Designing a nanobody against a WYL domain-containing protein

The target is a WYL domain-containing protein from Bacillota.

Target sequence: MRIISKPIEMIAWFPTKNQPRPLRFRIQQPDESYQVVQVHRVQEVRKERLAGIDSFVFRCESEIDNQLQLYELKYLIRECRWLLYKM

Starting nanobody, numbered sequentially along the chain: QVQLVESGGGSVQAGGSLRLSCAASGSISSIYMMGWFRQAPGKEREGVAALITEVDYTYYADSVKGRFTVSLDNAKNTVYLQMNSLKPEDTALYYCAAAEDLPDYWGDVSGYDYWGQGTQVTVSA

All structures and binding outcomes here are computed predictions, and none comes from a laboratory measurement.

Mutant 1. Does p.Tyr32Asp, in the binder's CDR1, reduce affinity for the target?

Result: No, it greatly raises predicted affinity over the starting design, and this mutant becomes the reference, the best design so far and the base for further substitutions. Both side chains rest against target Trp13. A smaller or acidic residue may suit this spot, but the contacts do not explain the gain.

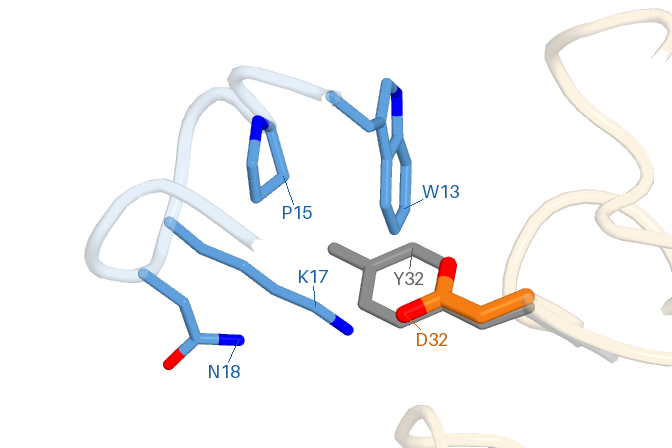
Binder p.Tyr32Asp near target Trp13, Pro15, Lys17 and Asn18, with the old side chain gray, the new one orange and target residues blue. Here and below, any dashes link polar atoms that lie close in one sampled model; a bond that most other predictions lack is treated as absent in the text.

Mutant 2. Does the CDR2 mutant p.Tyr57Phe outperform the reference at binding?

Result: No, they are predicted to perform alike, so the reference stays. Removing the hydroxyl costs hydrogen bonds to target Gln38 and the Leu23 backbone, while the ring still lies against target Leu23, Arg24 and Gln38. This suggests that the hydroxyl adds little.

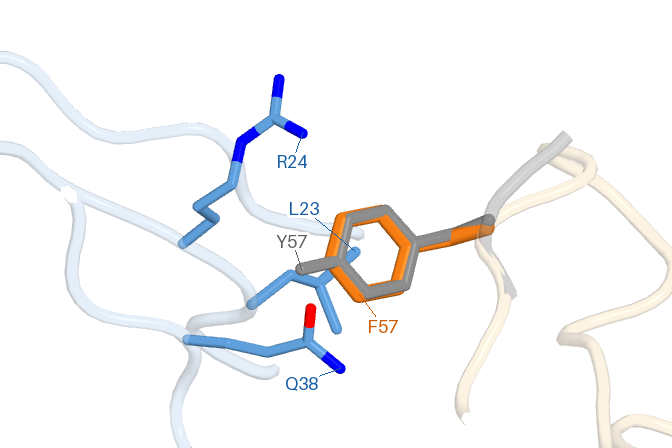
Binder p.Tyr57Phe beside target Leu23, Arg24 and Gln38.

Mutant 3. Does p.Pro103Asp, in CDR3, undermine what the reference does well?

Result: Yes, predicted binding falls sharply, and the substitution is dropped. Binder Pro103 makes a backbone hydrogen bond to target Arg21, whereas the mutant cannot be placed reliably on the target. Proline's rigidity may hold the loop in a useful shape.

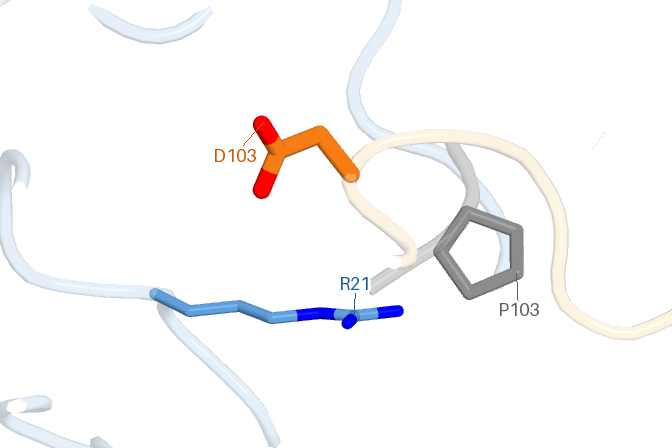
Binder p.Pro103Asp with target Arg21.

Mutant 4. What happens to binding with p.Ile52Val and p.Tyr57Phe in CDR2, plus p.Asp104Tyr and p.Asp108Thr in CDR3?

Result: Modelled binding deteriorates greatly, so the reference stands. In the reference, binder Ile52 touches target Trp13 and Leu23, binder Asp104 hydrogen-bonds through its backbone to target Arg21 and Val42, and binder Asp108 forms a salt bridge with target Arg41. The mutant has no dependable placement. Removing acids near arginines may contribute.

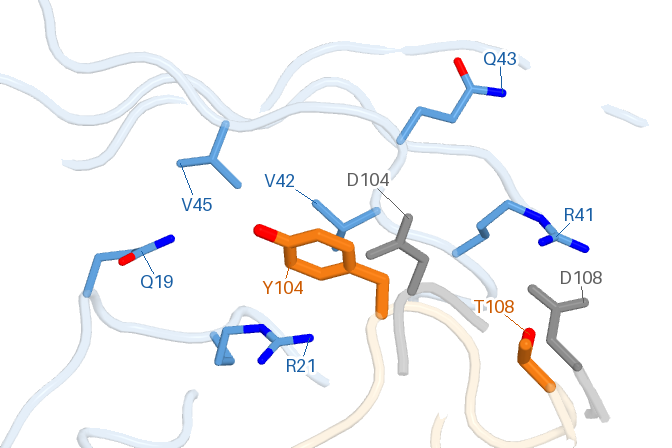
Binder p.Asp104Tyr and p.Asp108Thr with target Arg21, Arg41 and Val42.

Mutant 5. Do p.Glu54Pro and p.Val55Ile in CDR2, with p.Asp104Asn, favour or disfavour binding?

Result: They favour predicted binding, and all enter the reference. Binder positions 54 and 55 stay against target Trp13, whose indole ring may prefer these more hydrophobic neighbours. Binder Asn104 keeps the backbone hydrogen bonds and adds packing against target Val42. No single substitution can take the credit.

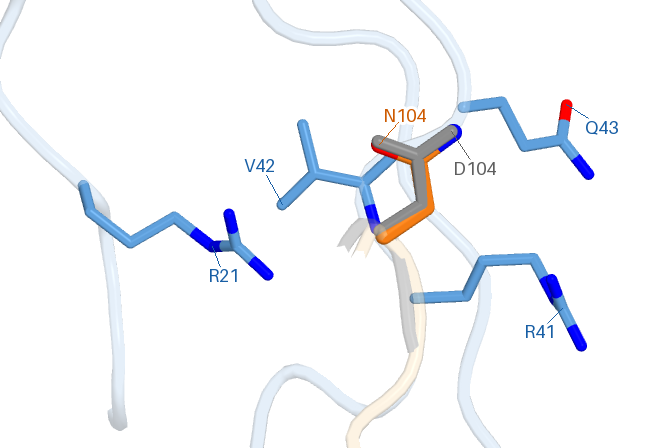
Binder p.Asp104Asn near target Arg21, Arg41, Val42 and Gln43.

Mutant 6. Do p.Asp56Gly and p.Tyr57Phe in CDR2, with p.Asn104Glu and p.Trp106Tyr in CDR3, reduce affinity?

Result: No, they raise predicted affinity, giving a new reference. Binder Glu104 retains asparagine's contacts, adds a salt bridge to target Arg41 and reaches target Gln43. Binder Phe57 loses the hydrogen bond to target Gln38 but lies against it, Leu23 and Arg24. Before and after, binder position 56 has no lasting contact and 106 only grazes target His40. The salt bridge plausibly helps, though its effect is not isolated.

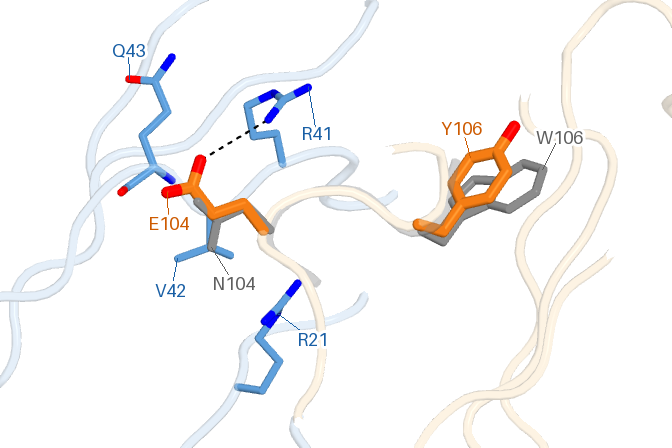
Binder p.Asn104Glu and p.Trp106Tyr with target Arg21, Arg41, Val42 and Gln43.

Mutant 7. Does the mutant carrying p.Met33Ala in CDR1, with p.Leu102Ile and p.Glu104Asn in CDR3, outperform the reference?

Result: No, it is predicted to underperform and is set aside. Binder Asn104 gives up the salt bridge to target Arg41 and the contact with Gln43, which may explain part of the decline. Binder Pro54 also loses touch with target Trp13. Binder position 102 still meets target Trp13 and Arg21, while neither residue at binder position 33 makes steady contact.

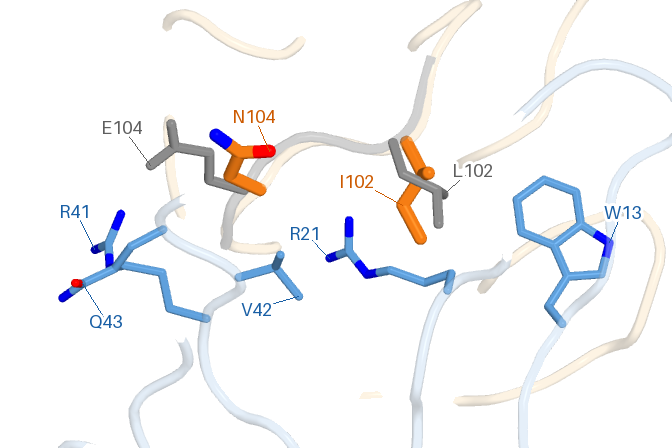
Binder p.Glu104Asn and p.Leu102Ile with target Trp13, Arg21 and Arg41.

Mutant 8. Do p.Ile55Val, p.Thr58Glu and p.Tyr59His in CDR2, with p.Glu104Phe, undermine the reference?

Result: Yes, computed binding is far weaker, and none is kept. In the reference, binder Thr58 makes a backbone hydrogen bond to target Gln38, and binder Tyr59 brushes target Leu23, Gln38 and Val39. The mutant's placement is uncertain. Phenylalanine cannot form a salt bridge with target Arg41, but the CDR2 changes could matter as much.

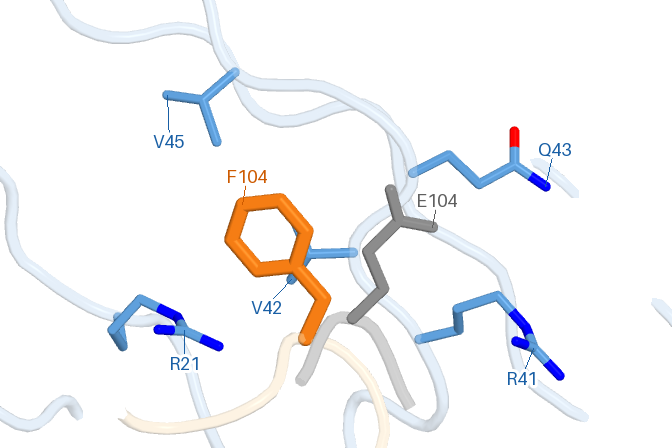
Binder p.Glu104Phe with target Arg21, Arg41 and Val42.

Mutant 9. What happens to binding with p.Tyr59Met and the CDR3 substitutions p.Asp101Glu, p.Tyr105Arg and p.Tyr106Asn?

Result: It is expected to deteriorate severely, leaving the reference unchanged. Of the binder residues replaced, Tyr105 leans on target Arg41, while the others make little or no contact. No trustworthy complex emerges. Arginine at binder position 105 might repel target Arg41, though it is not tested alone.

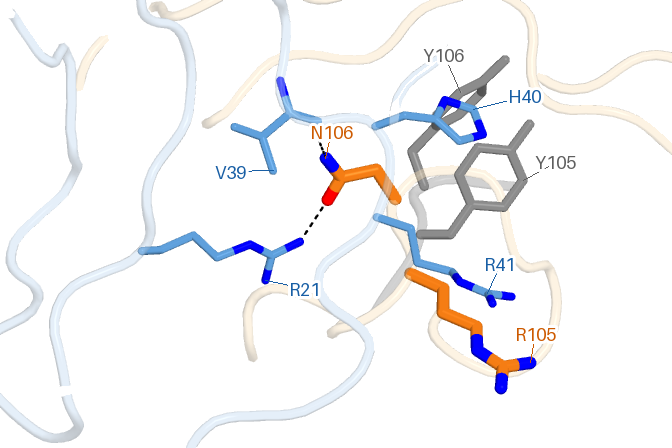
Binder p.Tyr105Arg and p.Tyr106Asn with target His40 and Arg41.

Mutant 10. Do p.Asp32Lys, p.Glu104Asp and p.Tyr105Lys favour or disfavour binding?

Result: They strongly disfavour predicted binding and are discarded. Without a reliable complex, the fate of the old contacts, including those with target Trp13 and Arg41, is unknown. The lysines may be unwelcome on an arginine-bearing surface, and aspartate may be too short to keep glutamate's salt bridge.

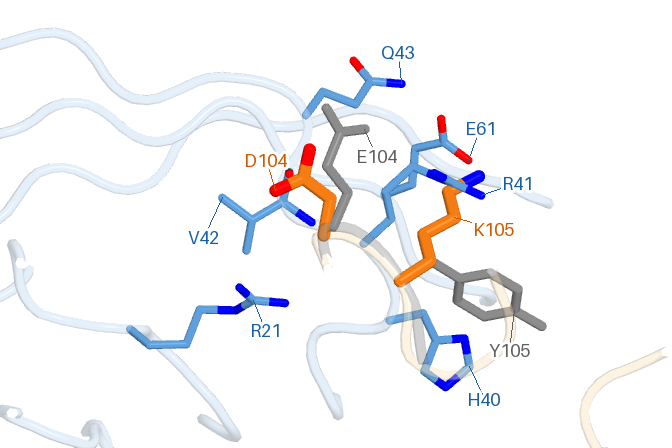
Binder p.Glu104Asp and p.Tyr105Lys, overlaid on the reference's pose, with target Arg21, His40 and Arg41.

Mutant 11. Do p.Phe57Leu, p.Tyr59Phe and p.Glu104Asn reduce affinity?

Result: Yes, predicted affinity drops steeply, and the reference holds. The binder loses the ring that covers target Leu23, Arg24 and Gln38, along with the charge that pairs with target Arg41, and finds no convincing placement. Earlier mutants dock with Asn104, so the CDR2 changes probably contribute.

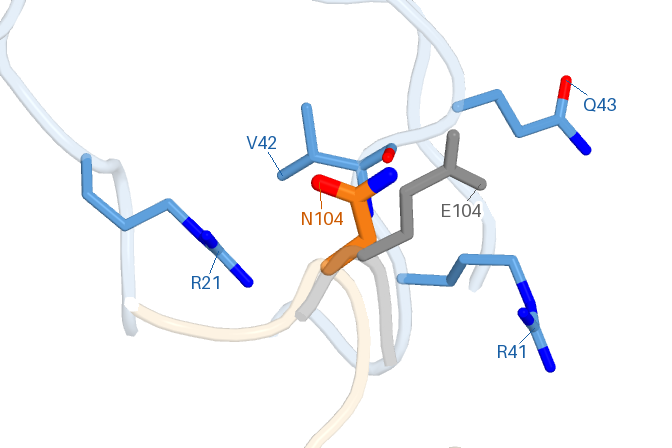
Binder p.Glu104Asn with target Arg21, Arg41, Val42 and Gln43.

Mutant 12. Does the mutant with p.Asp32Phe, p.Phe57Tyr, p.Tyr59Val and p.Tyr105Asn outperform the reference?

Result: No, it is predicted to fall far behind and is dropped. Its contacts cannot be assigned with confidence. It returns an aromatic residue to binder position 32, by target Trp13, where aspartate outdoes tyrosine, and removes the ring resting on target Arg41. Either could hurt, as could shrinking binder Tyr59.

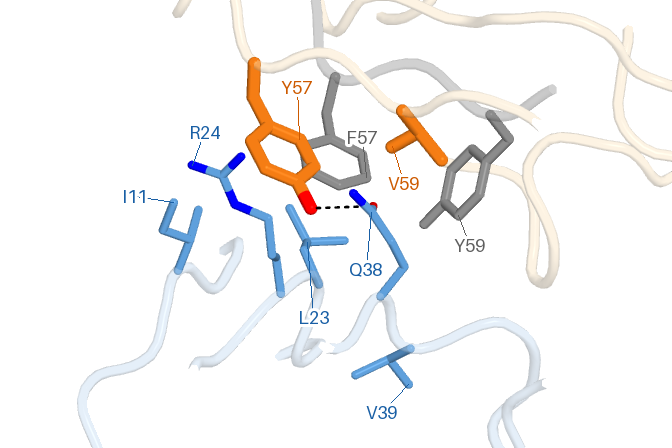
Binder p.Phe57Tyr and p.Tyr59Val with target Leu23, Arg24, Gln38 and Val39.

Mutant 13. Does p.Tyr59Leu undermine what the reference does well?

Result: Yes, modelled binding suffers greatly, so tyrosine stays. Leucine settles against target Gln38, which tyrosine only skims. However, binder Phe57 and Thr58 lose their contacts with that glutamine, and binder Glu104 loses its packing against target Val42. Binder Tyr59 therefore seems to support the wider interface despite its faint direct contact.

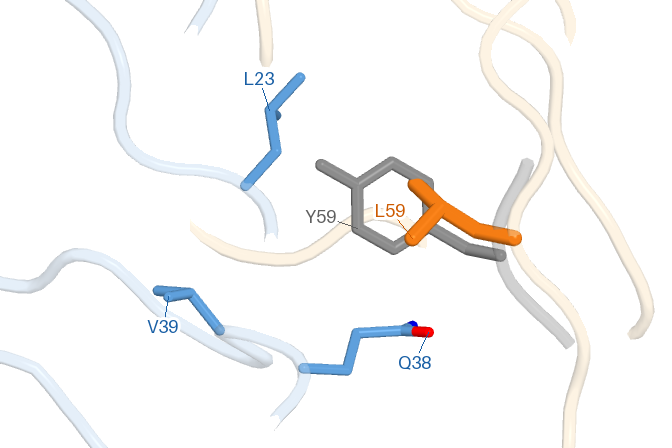
Binder p.Tyr59Leu beside target Leu23, Gln38 and Val39.

Mutant 14. What happens to binding with p.Pro54Phe, p.Leu102Trp and p.Glu104Leu?

Result: Predicted binding deteriorates greatly, and the reference is retained. Binder Trp102 adds contact with target Leu23 and a backbone hydrogen bond to Arg21, but binder Phe54 hardly reaches target Trp13. Binder positions 103 and 104 lose their hydrogen bonds to target Arg21, and binder positions 104 and 108 lose their salt bridges to target Arg41. Extra hydrophobic bulk apparently cannot replace this polar network.

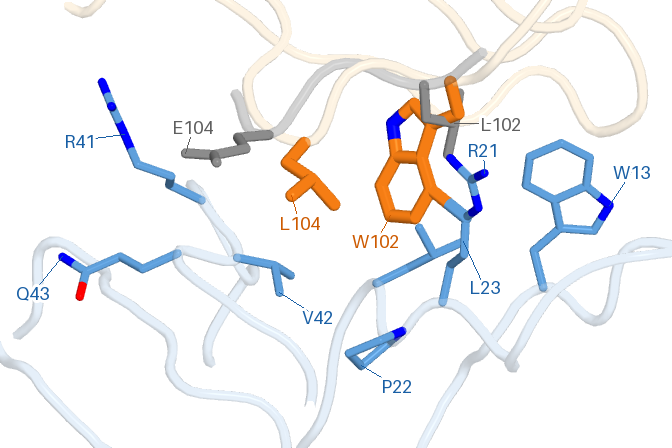
Binder p.Glu104Leu and p.Leu102Trp with target Trp13, Arg21, Leu23 and Arg41.

Mutant 15. Do p.Ile52Ser, p.Thr58Ser and p.Tyr59Phe favour or disfavour binding?

Result: They heavily disfavour computed binding and are not adopted. The mutant has no well-defined position on the target. Small, polar serine probably replaces binder Ile52 poorly against target Trp13 and Leu23, although the changes near target Gln38 may share the blame.

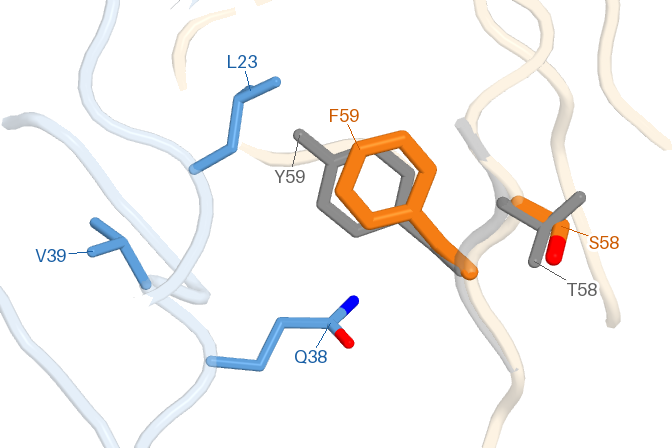
Binder p.Tyr59Phe and p.Thr58Ser, overlaid on the reference's pose, with target Leu23, Gln38 and Val39.

Mutant 16. Do p.Ile52Val, p.Tyr59Phe, p.Glu104Gln and p.Tyr105Ile reduce affinity?

Result: Yes, expected affinity is far lower, so the reference remains. The binder loses a charge and a ring that engage target Arg41, and its CDR2 side chains near target Leu23 are trimmed. No reliable complex is available to separate these possible causes.

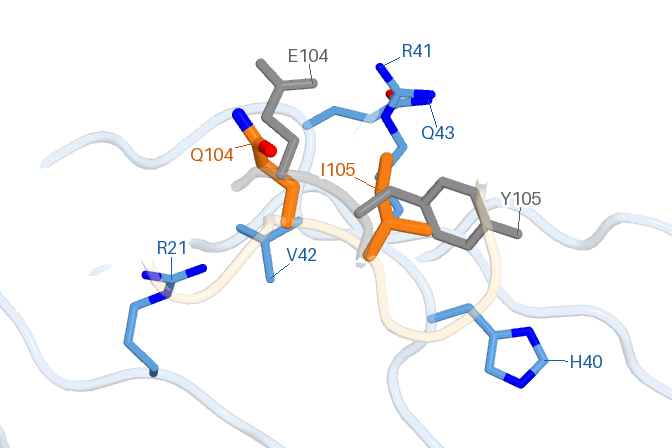
Binder p.Glu104Gln and p.Tyr105Ile with target Arg21, Arg41 and Val42.

The best design overall is mutant 6, which has a confidently modelled interface and is predicted to bind far better than the start. It carries p.Tyr32Asp, p.Glu54Pro, p.Val55Ile, p.Asp56Gly, p.Tyr57Phe, p.Asp104Glu and p.Trp106Tyr.

Final sequence: QVQLVESGGGSVQAGGSLRLSCAASGSISSIDMMGWFRQAPGKEREGVAALITPIGFTYYADSVKGRFTVSLDNAKNTVYLQMNSLKPEDTALYYCAAAEDLPEYYGDVSGYDYWGQGTQVTVSA

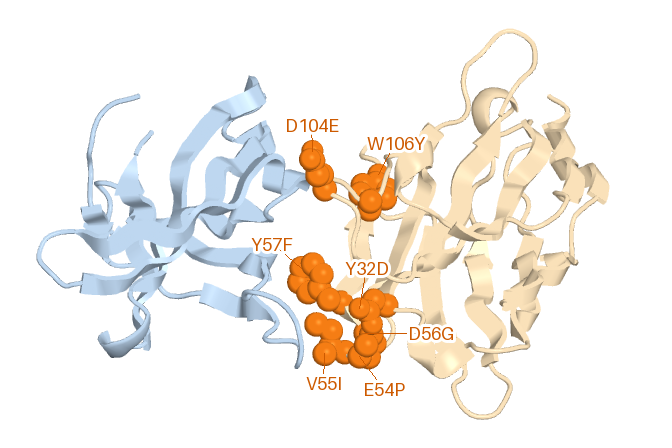
The final complex, with the target pale blue, the binder pale orange and side chains that differ from the start as orange spheres.

The predictions favour a binder that surrounds target Trp13 with nonpolar Ile52, Pro54, Ile55 and Leu102, together with Asp32, the only gain traced to a single substitution. Near target Leu23, Arg24 and Gln38, they favour an aromatic ring at binder position 57, the backbone hydrogen bond of binder Thr58 and tyrosine at 59. In CDR3, they favour binder Pro103 and Glu104 for backbone bonds to target Arg21 and, from Glu104, to target Val42, while binder Glu104, Asp108 and Tyr105 offer negative charge and a ring to target Arg41.

The predictions argue against aspartate at binder position 103 and leucine at 59. Less certainly, because these substitutions come in groups, they also discourage shrinking binder Ile52, removing the acids facing target Arg41, or putting positive charge at binder position 105.